User: The target is a UspA domain-containing protein from Halobacteria.

Target sequence: MPRALVAIEDTDRDRDVLQRARTFAIGADIDLVVVALATPDEYEEVERTLDEIGRAEHTSYDEDAILEGLFGDVDDLAHEVLGDAVDYELRPVVADTSNQATSIVDIAQNTDCDHVFLAGVRRSPTKKAIFGDRAQQVILEFEGYVTVSMGR

Starting minibinder: SKEAIRAEIKYLNGRILAEKVKVYLAQKAILASDAYSEKTKEELVEALDEYFKGFKSELDKEIEELEKLL

Predicted structure:
């Protein structure tokens, strides 16, 4: 059975798309791959923060701790929304914004997903990527179904 | 199952760590602000410390109970 992927970056914005992916996964009786997205700058901020905390505590934090600090909100959202209803795997992705779509497509292929759920961004009709660069690139590159949440 | 229990413990520890980072960043922002007196900065930083201690204490209790099931 193919799985479905849901990409989460902003827990306030992306709750709706996660809930939609949950409904789909229940109906199809499939598991989800939750891709948590952040940039290297966001990773480095958490890394510096934990380094400062660790010096005060006389301890050190490894990469797993940095990822937990960075993606805690996504982990909490997935735990709240999917919890007992849907089995899921959380995949952290730290990549420049321009490379996140490629990471999403690669993970979907490597985890046997035939459907990707993600948020789009409302943009001026004069922009090259009306739905946002990430969503448009996933639509163009992914061999499968793509659901784009355009928000309210 | 023990696998599910271990997953929940990992989740709870992750919540504690993520909240610690948020509190620390909030405290740094307060200390860097021009909006507050030094006394007010001290009070706000202490309030965030007390908040986090309570938050962690409640989750540590949950983790401790789960660990007994392993």
């Amino acid at each position: 059975m193919p799985r479905a992927l849901v990409a989460i970056e902003d827990t306030d914005r992306d709750r709706d798309v996660l809930q939609r992916a949950r409904t789909f996964a229940i109906g199809a009786d499939i598991d989800l791959v939750v891709v948590a997205l952040a940039t290297p700058d966001e990773y480095e901020e958490v890394e510096r923060t934990l380094d400062e905390i660790g010096r005060a505590e006389h301890t050190s934090y490894d990469e797993d701790a940095i990822l937990e600090g960075l993606f805690g909100d996504v982990d909490d959202l997935a735990h709240e929304v999917l919890g007992d209803a849907v089995d899921y795997e959380l995949r952290p992705v730290v990549a420049d914004t321009s490379n996140q779509a490629t990471s999403i497509v690669d993970i979907a292929q490597n985890t046997d997903c035939d459907h990707v759920f993600l948020a789009g961004v409302r943009r001026s009709p004069t922009k090259k990527a009306i739905f946002g660069d990430r969503a448009q690139q996933v639509i163009l590159e992914f061999e499968g179904y793509v659901t784009v949440s355009m928000g309210r | 199952s023990k696998e599910a229990i271990r997953a929940e413990i990992k989740y709870l520890n992750g919540r504690i760590l993520a909240e610690k980072v948020k509190v620390y960043l909030a405290q740094k922002a307060i200390l860097a602000s021009d909006a507050y007196s030094e006394k007010t900065k001290e009070e706000l930083v202490e309030a965030l410390d007390e908040y986090f201690k309570g938050f962690k204490s409640e989750l540590d209790k949950e983790i401790e109970e789960l660990e007994k099931l392993l």

All structures and outcomes here come from a prediction model rather than measurement, and real binding may differ.

What does mutating the binder's alanine 18 to histidine do?

Advisor: The variant is inferior to the starting design by the score. Ala18, in the binder's first helix, rests against the target's Gly69. Histidine also reaches Gly72 and hydrogen-bonds to Asp73, but the binder's Tyr11 stops packing against the target's Asp76. The ring may fit only at a cost to neighboring contacts.

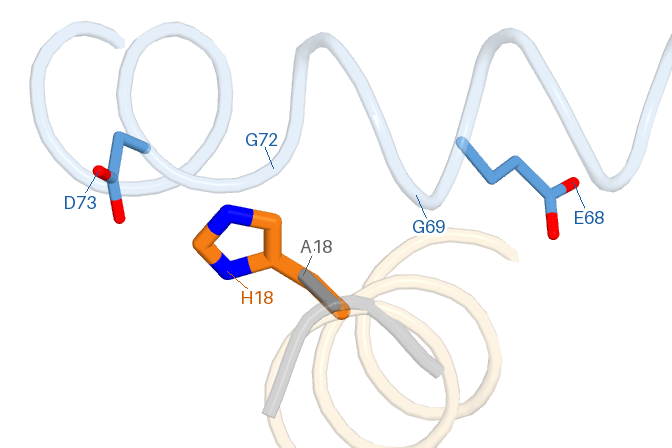
Alanine 18 to histidine near the target's Glu68, Gly69, Gly72 and Asp73, with the old side chain gray, the new one orange and target residues blue. Throughout, dashed lines are the polar contacts of just the one model drawn; the discussion ignores those that don't recur across predictions.

User: How about arginine 15 to glycine, tyrosine 24 to leucine and lysine 28 to leucine?

Advisor: The calculation strongly disfavors this combination. Arg15 originally forms a salt bridge with the target's Asp76, and Lys28 with Glu52, while Tyr24 lies against Thr49, Glu52 and Ile53 and hydrogen-bonds to Glu52. The variant has no reliable placement. Removing positive charge opposite an acidic surface could contribute, as could glycine loosening the helix.

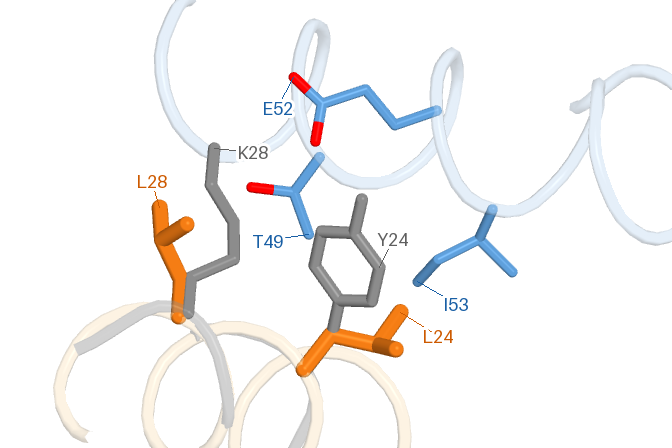
Tyrosine 24 and lysine 28 to leucine, overlaid on the earlier pose beside the target's Thr49, Glu52 and Ile53.

User: And glutamate 8 to lysine, lysine 20 to valine and valine 21 to isoleucine?

Advisor: By the model, this variant is far less likely to bind, and its position is uncertain. In the starting design, Glu8 hydrogen-bonds to the target's His79, and Val21 touches Thr49 and Leu50. Lys20 lies along Ile53, pairs with Glu57 and hydrogen-bonds to Tyr61. Valine cannot make those polar links, though no single mutation can be blamed.

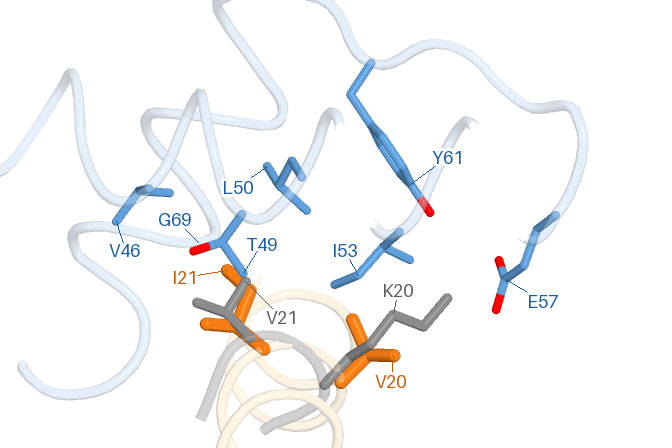
Valine 21 to isoleucine and lysine 20 to valine, with the target's Thr49, Leu50, Ile53, Glu57 and Tyr61.

User: What about leucine 17 to valine?

Advisor: The score is essentially unchanged, so the starting design remains the current lead. Leu17 nestles against the target's Leu50, Tyr61 and Ala65, whereas the shorter valine meets Ala65 and Glu68. Either hydrophobic side chain seems acceptable.

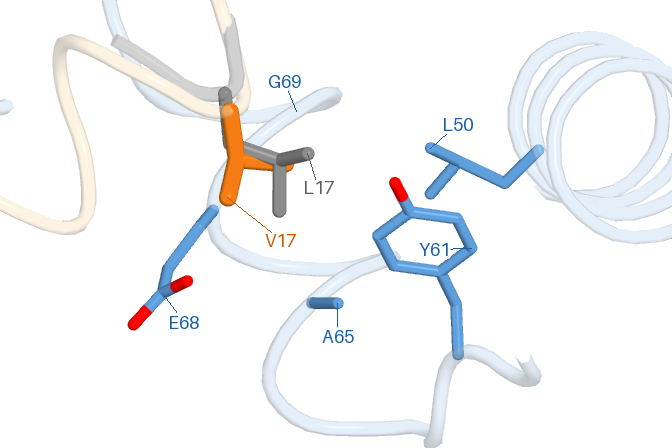
Leucine 17 to valine among the target's Leu50, Tyr61, Ala65 and Glu68.

User: What happens with glutamate 8 to proline?

Advisor: It is predicted to diminish binding. The hydrogen bond to the target's His79 disappears, as does the salt bridge from the binder's Lys10 to the target's Glu68. Proline lacks a backbone amide hydrogen and may also distort the helix.

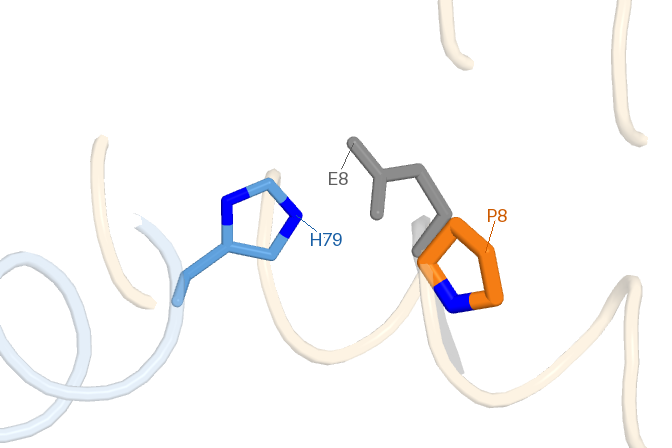
Glutamate 8 to proline beside the target's His79.

User: Suppose we combine lysine 10 to asparagine, tyrosine 11 to glutamine and glycine 14 to phenylalanine?

Advisor: The result is far inferior by the score, with no dependable binding arrangement. In the current lead, Lys10 pairs with the target's Glu68, which Gly14 only grazes. Tyr11 covers Asp75, Asp76 and His79 and hydrogen-bonds to Asp76. Phenylalanine might crowd the interface, but its effect cannot be separated from the others.

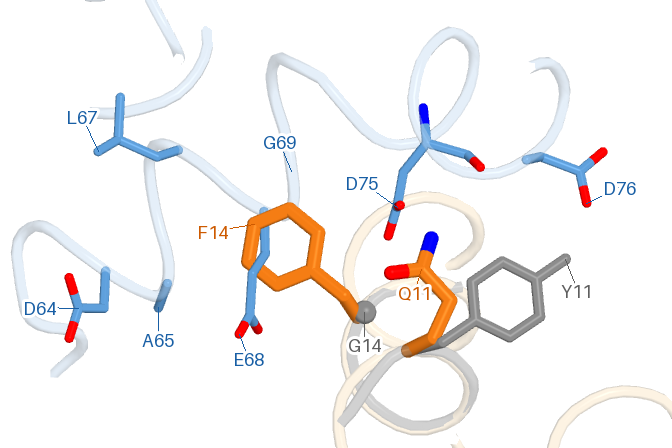
Tyrosine 11 to glutamine and glycine 14 to phenylalanine, overlaid on the earlier pose near the target's Glu68, Asp75 and Asp76.

User: What does valine 21 to isoleucine do alone?

Advisor: The calculation favors it, and it becomes the current lead. Valine touches the target's Thr49 and Leu50, while isoleucine touches Leu50 and Gly69. Its extra carbon plausibly helps span the gap between two target helices. The earlier setback involving this mutation therefore probably arose from its companions.

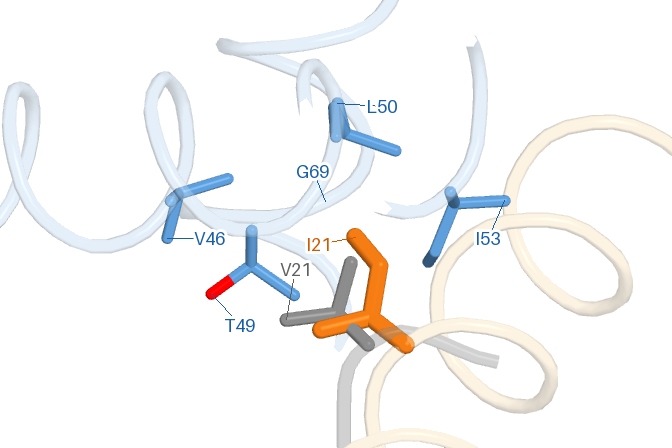
Valine 21 to isoleucine with the target's Thr49, Leu50 and Gly69.

User: And glutamate 8 to threonine?

Advisor: This variant is less likely to bind, by the model. Glu8 both packs against and hydrogen-bonds to the target's His79, but threonine makes no lasting contact. Together with the proline result, this suggests that glutamate's reach matters in this design.

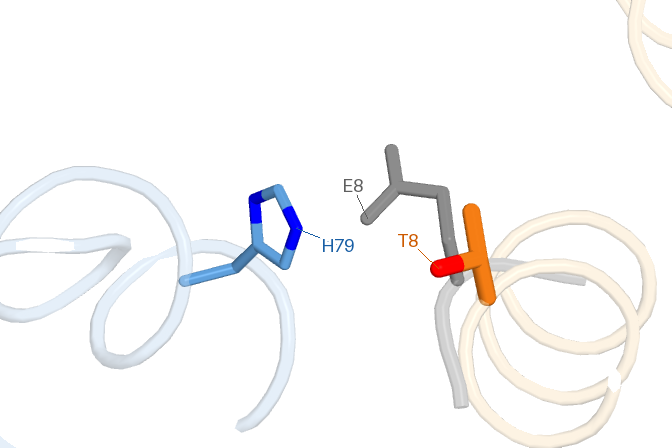
Glutamate 8 to threonine near the target's His79.

User: How about serine 1 to glycine, isoleucine 21 to valine and leucine 25 to asparagine?

Advisor: The calculation has no real preference, so the current lead stays. Position 1 makes no persistent target contact either way. Val21 returns to the target's Thr49 and Leu50, Asn25 replaces packing on Thr49 with a hydrogen bond, and the binder's Leu17 regains contact with Leu50. These gains may offset giving up isoleucine.

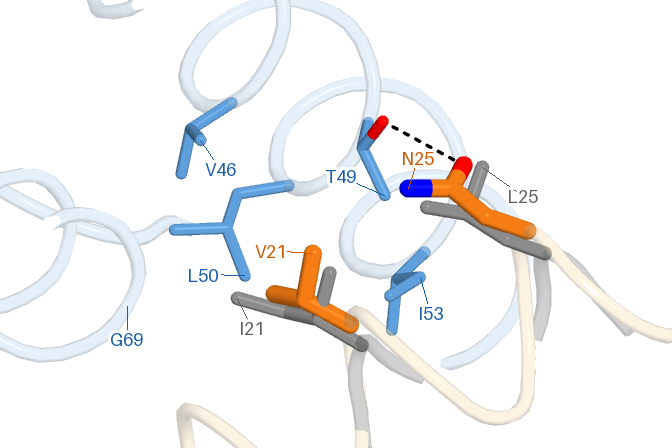
Isoleucine 21 to valine and leucine 25 to asparagine near the target's Thr49, Leu50 and Gly69.

User: What about leucine 25 to lysine?

Advisor: Predicted binding stays about level, and the mutation is not kept. Packing against the target's Thr49 gives way to a salt bridge with Glu45, apparently an even trade.

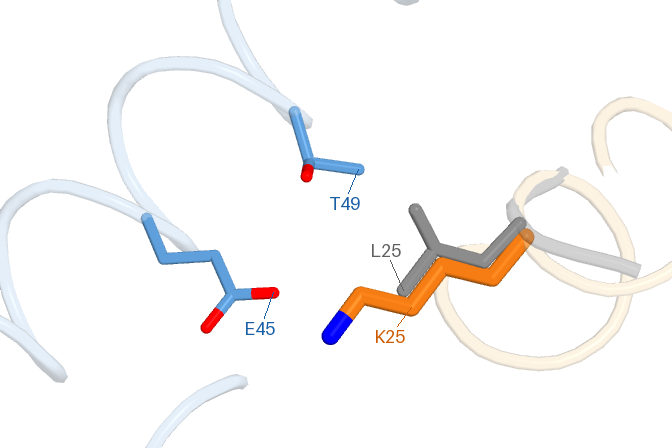
Leucine 25 to lysine beside the target's Glu45 and Thr49.

User: And lysine 10 to glutamate, glycine 14 to tyrosine and lysine 20 to leucine?

Advisor: Together they are predicted to diminish binding sharply, and the model cannot settle on a placement. Glu10 could repel the target's Glu68, Lys10's former partner, while Tyr14 adds bulk where glycine only brushes that residue. Leu20 cannot keep lysine's polar links to the target's Glu57 and Tyr61. Any of these could contribute.

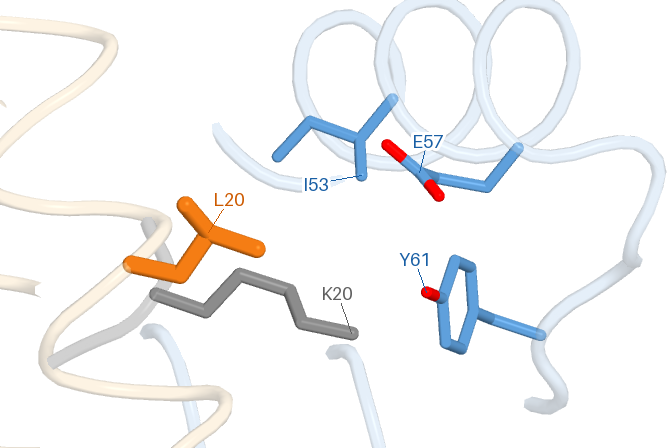
Lysine 20 to leucine with the target's Ile53, Glu57 and Tyr61.

User: What does the binder's lysine 68 to glutamate do?

Advisor: It is heavily disfavored by the calculation. This position, in the second helix, has no stable target contact before or after. The binder's Glu8 loses its packing against the target's His79, which hardly explains so large a drop. Added negative charge may be unwelcome to this acidic target.

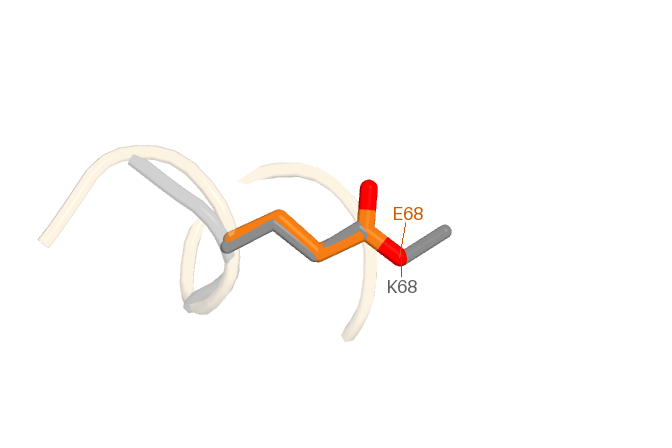
The binder's lysine 68 to glutamate, with the earlier binder overlaid on the variant's pose and no target residue close enough to draw.

User: How does alanine 18 to arginine fare?

Advisor: It is predicted to boost binding and becomes the current lead. Alanine only skims the target's Glu68, Gly69 and Gly72. Arginine lies along Glu68 and Gly72 and forms salt bridges with Glu68, Asp73 and Asp76, and the binder's Leu17 now meets Glu68 too. This apparently outweighs losing the links from the binder's Glu8 to His79 and Lys10 to Glu68. Arginine's length and positive charge probably suit this acidic cluster better than histidine's short, mostly neutral side chain.

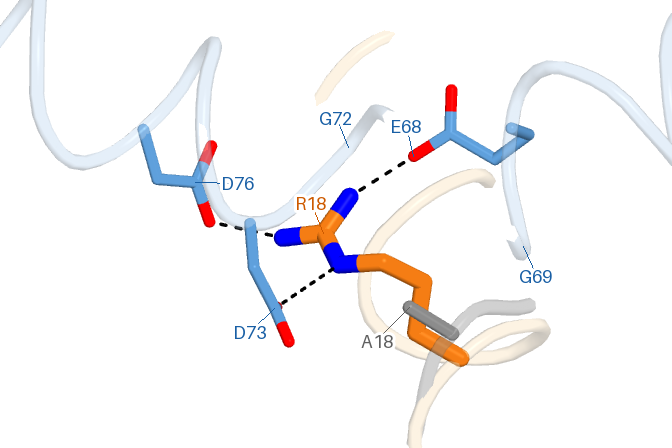
Alanine 18 to arginine among the target's Glu68, Gly72, Asp73 and Asp76.

User: What about lysine 20 to leucine, tyrosine 24 to phenylalanine and lysine 28 to alanine?

Advisor: This variant is inferior by the score. Leu20 still touches the target's Ile53, and Phe24 still covers Thr49, Glu52 and Ile53. However, position 20 loses its bonds to Glu57 and Tyr61, and positions 24 and 28 lose theirs to Glu52. Collectively, these polar links seem to supply something packing alone does not.

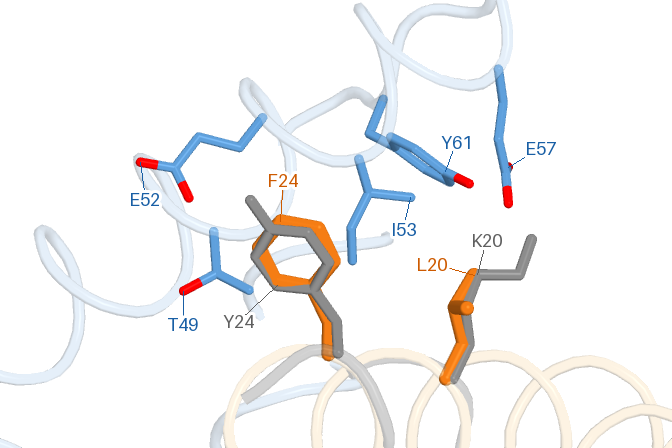
Tyrosine 24 to phenylalanine and lysine 20 to leucine, with the target's Thr49, Glu52, Ile53, Glu57 and Tyr61.

User: And tyrosine 11 to asparagine, lysine 22 to arginine and tyrosine 24 to tryptophan?

Advisor: By the model, this variant is more likely to bind, making it the current lead. Asn11 hydrogen-bonds to the target's Asp76, which tyrosine by now scarcely reaches. Arg22 preserves the salt bridge to Asp73, and the binder's Arg18 now packs against that aspartate. Trp24 keeps tyrosine's packing and hydrogen bond to Glu52, while its larger ring extends to Ala56. The credit cannot be divided among the mutations.

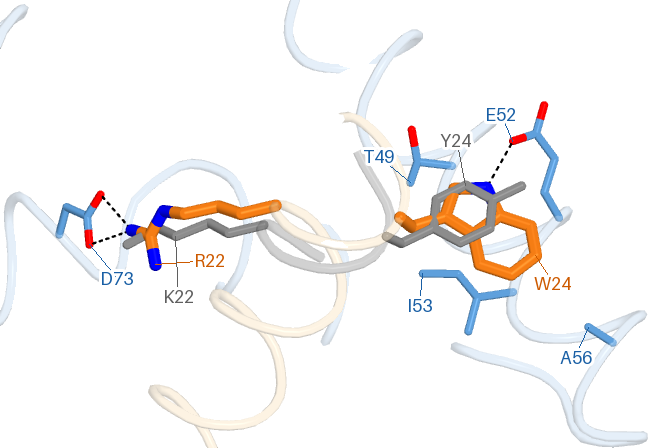
Tyrosine 24 to tryptophan and lysine 22 to arginine, with the target's Thr49, Glu52, Ile53, Ala56 and Asp73.

User: What happens with alanine 29 to lysine?

Advisor: The score barely moves, and the current lead stands. Neither side chain engages the target consistently from this first-helix position, so extra positive charge is apparently not enough by itself.

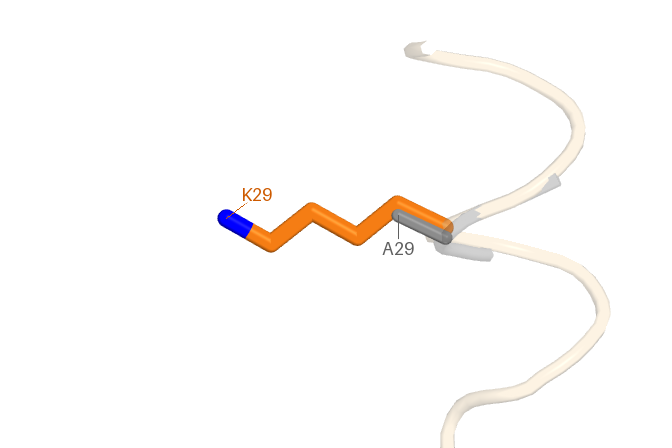
Alanine 29 to lysine, with no target residue near enough to show.

User: And arginine 18 to serine?

Advisor: It is predicted to diminish binding greatly. The salt bridges to the target's Glu68, Asp73 and Asp76 vanish, and the binder adopts a different pose, with Ser18 hydrogen-bonding to Thr49. This suggests that arginine anchors the current lead.

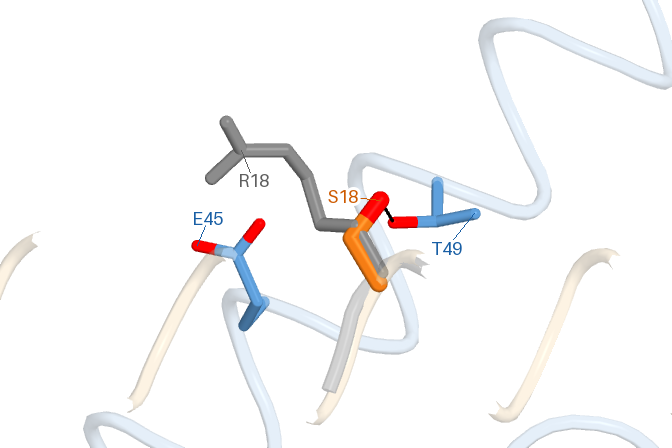
Arginine 18 to serine, with the earlier binder overlaid on the variant's pose near the target's Glu45 and Thr49.

User: Which design is best overall?

Advisor: The one carrying valine 21 to isoleucine, alanine 18 to arginine, tyrosine 11 to asparagine, lysine 22 to arginine and tyrosine 24 to tryptophan. It is far superior to the start by the score, and its interface is confidently predicted.

Final sequence: SKEAIRAEIKNLNGRILREKIRVWLAQKAILASDAYSEKTKEELVEALDEYFKGFKSELDKEIEELEKLL

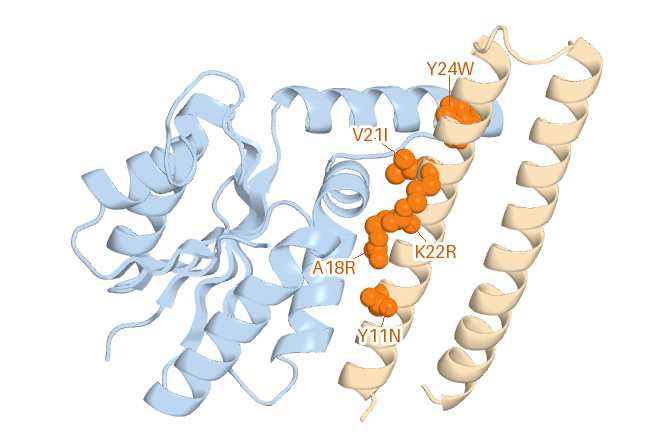
The final complex, with the target pale blue, the binder pale orange and side chains that differ from the start as orange spheres.

User: What does this target want from a binder?

Advisor: The predictions favor a helix with a hydrophobic center flanked by positive charges and hydrogen-bond donors. Arg18 has the clearest support, engaging the target's Glu68, Asp73 and Asp76, with the binder's Arg22 and Asn11 alongside. Aliphatic side chains at binder positions 17 and 21, preferably isoleucine at 21, cover the target's Leu50, Tyr61 and Ala65.

Binder position 24 appears to suit an aromatic ring that can donate a hydrogen bond to the target's Glu52. Lysines at 20 and 28 pair with the target's Glu57 and Glu52, while position 25 tolerates varied chemistry.

The predictions disfavor histidine or serine at binder position 18, glutamate at 68, and stripping the polar groups from 20, 24 and 28 together. Proline or threonine at 8 is disfavored in designs where Glu8 reaches the target's His79. Large rings at 14 are also suspect, though they appear only alongside other mutations.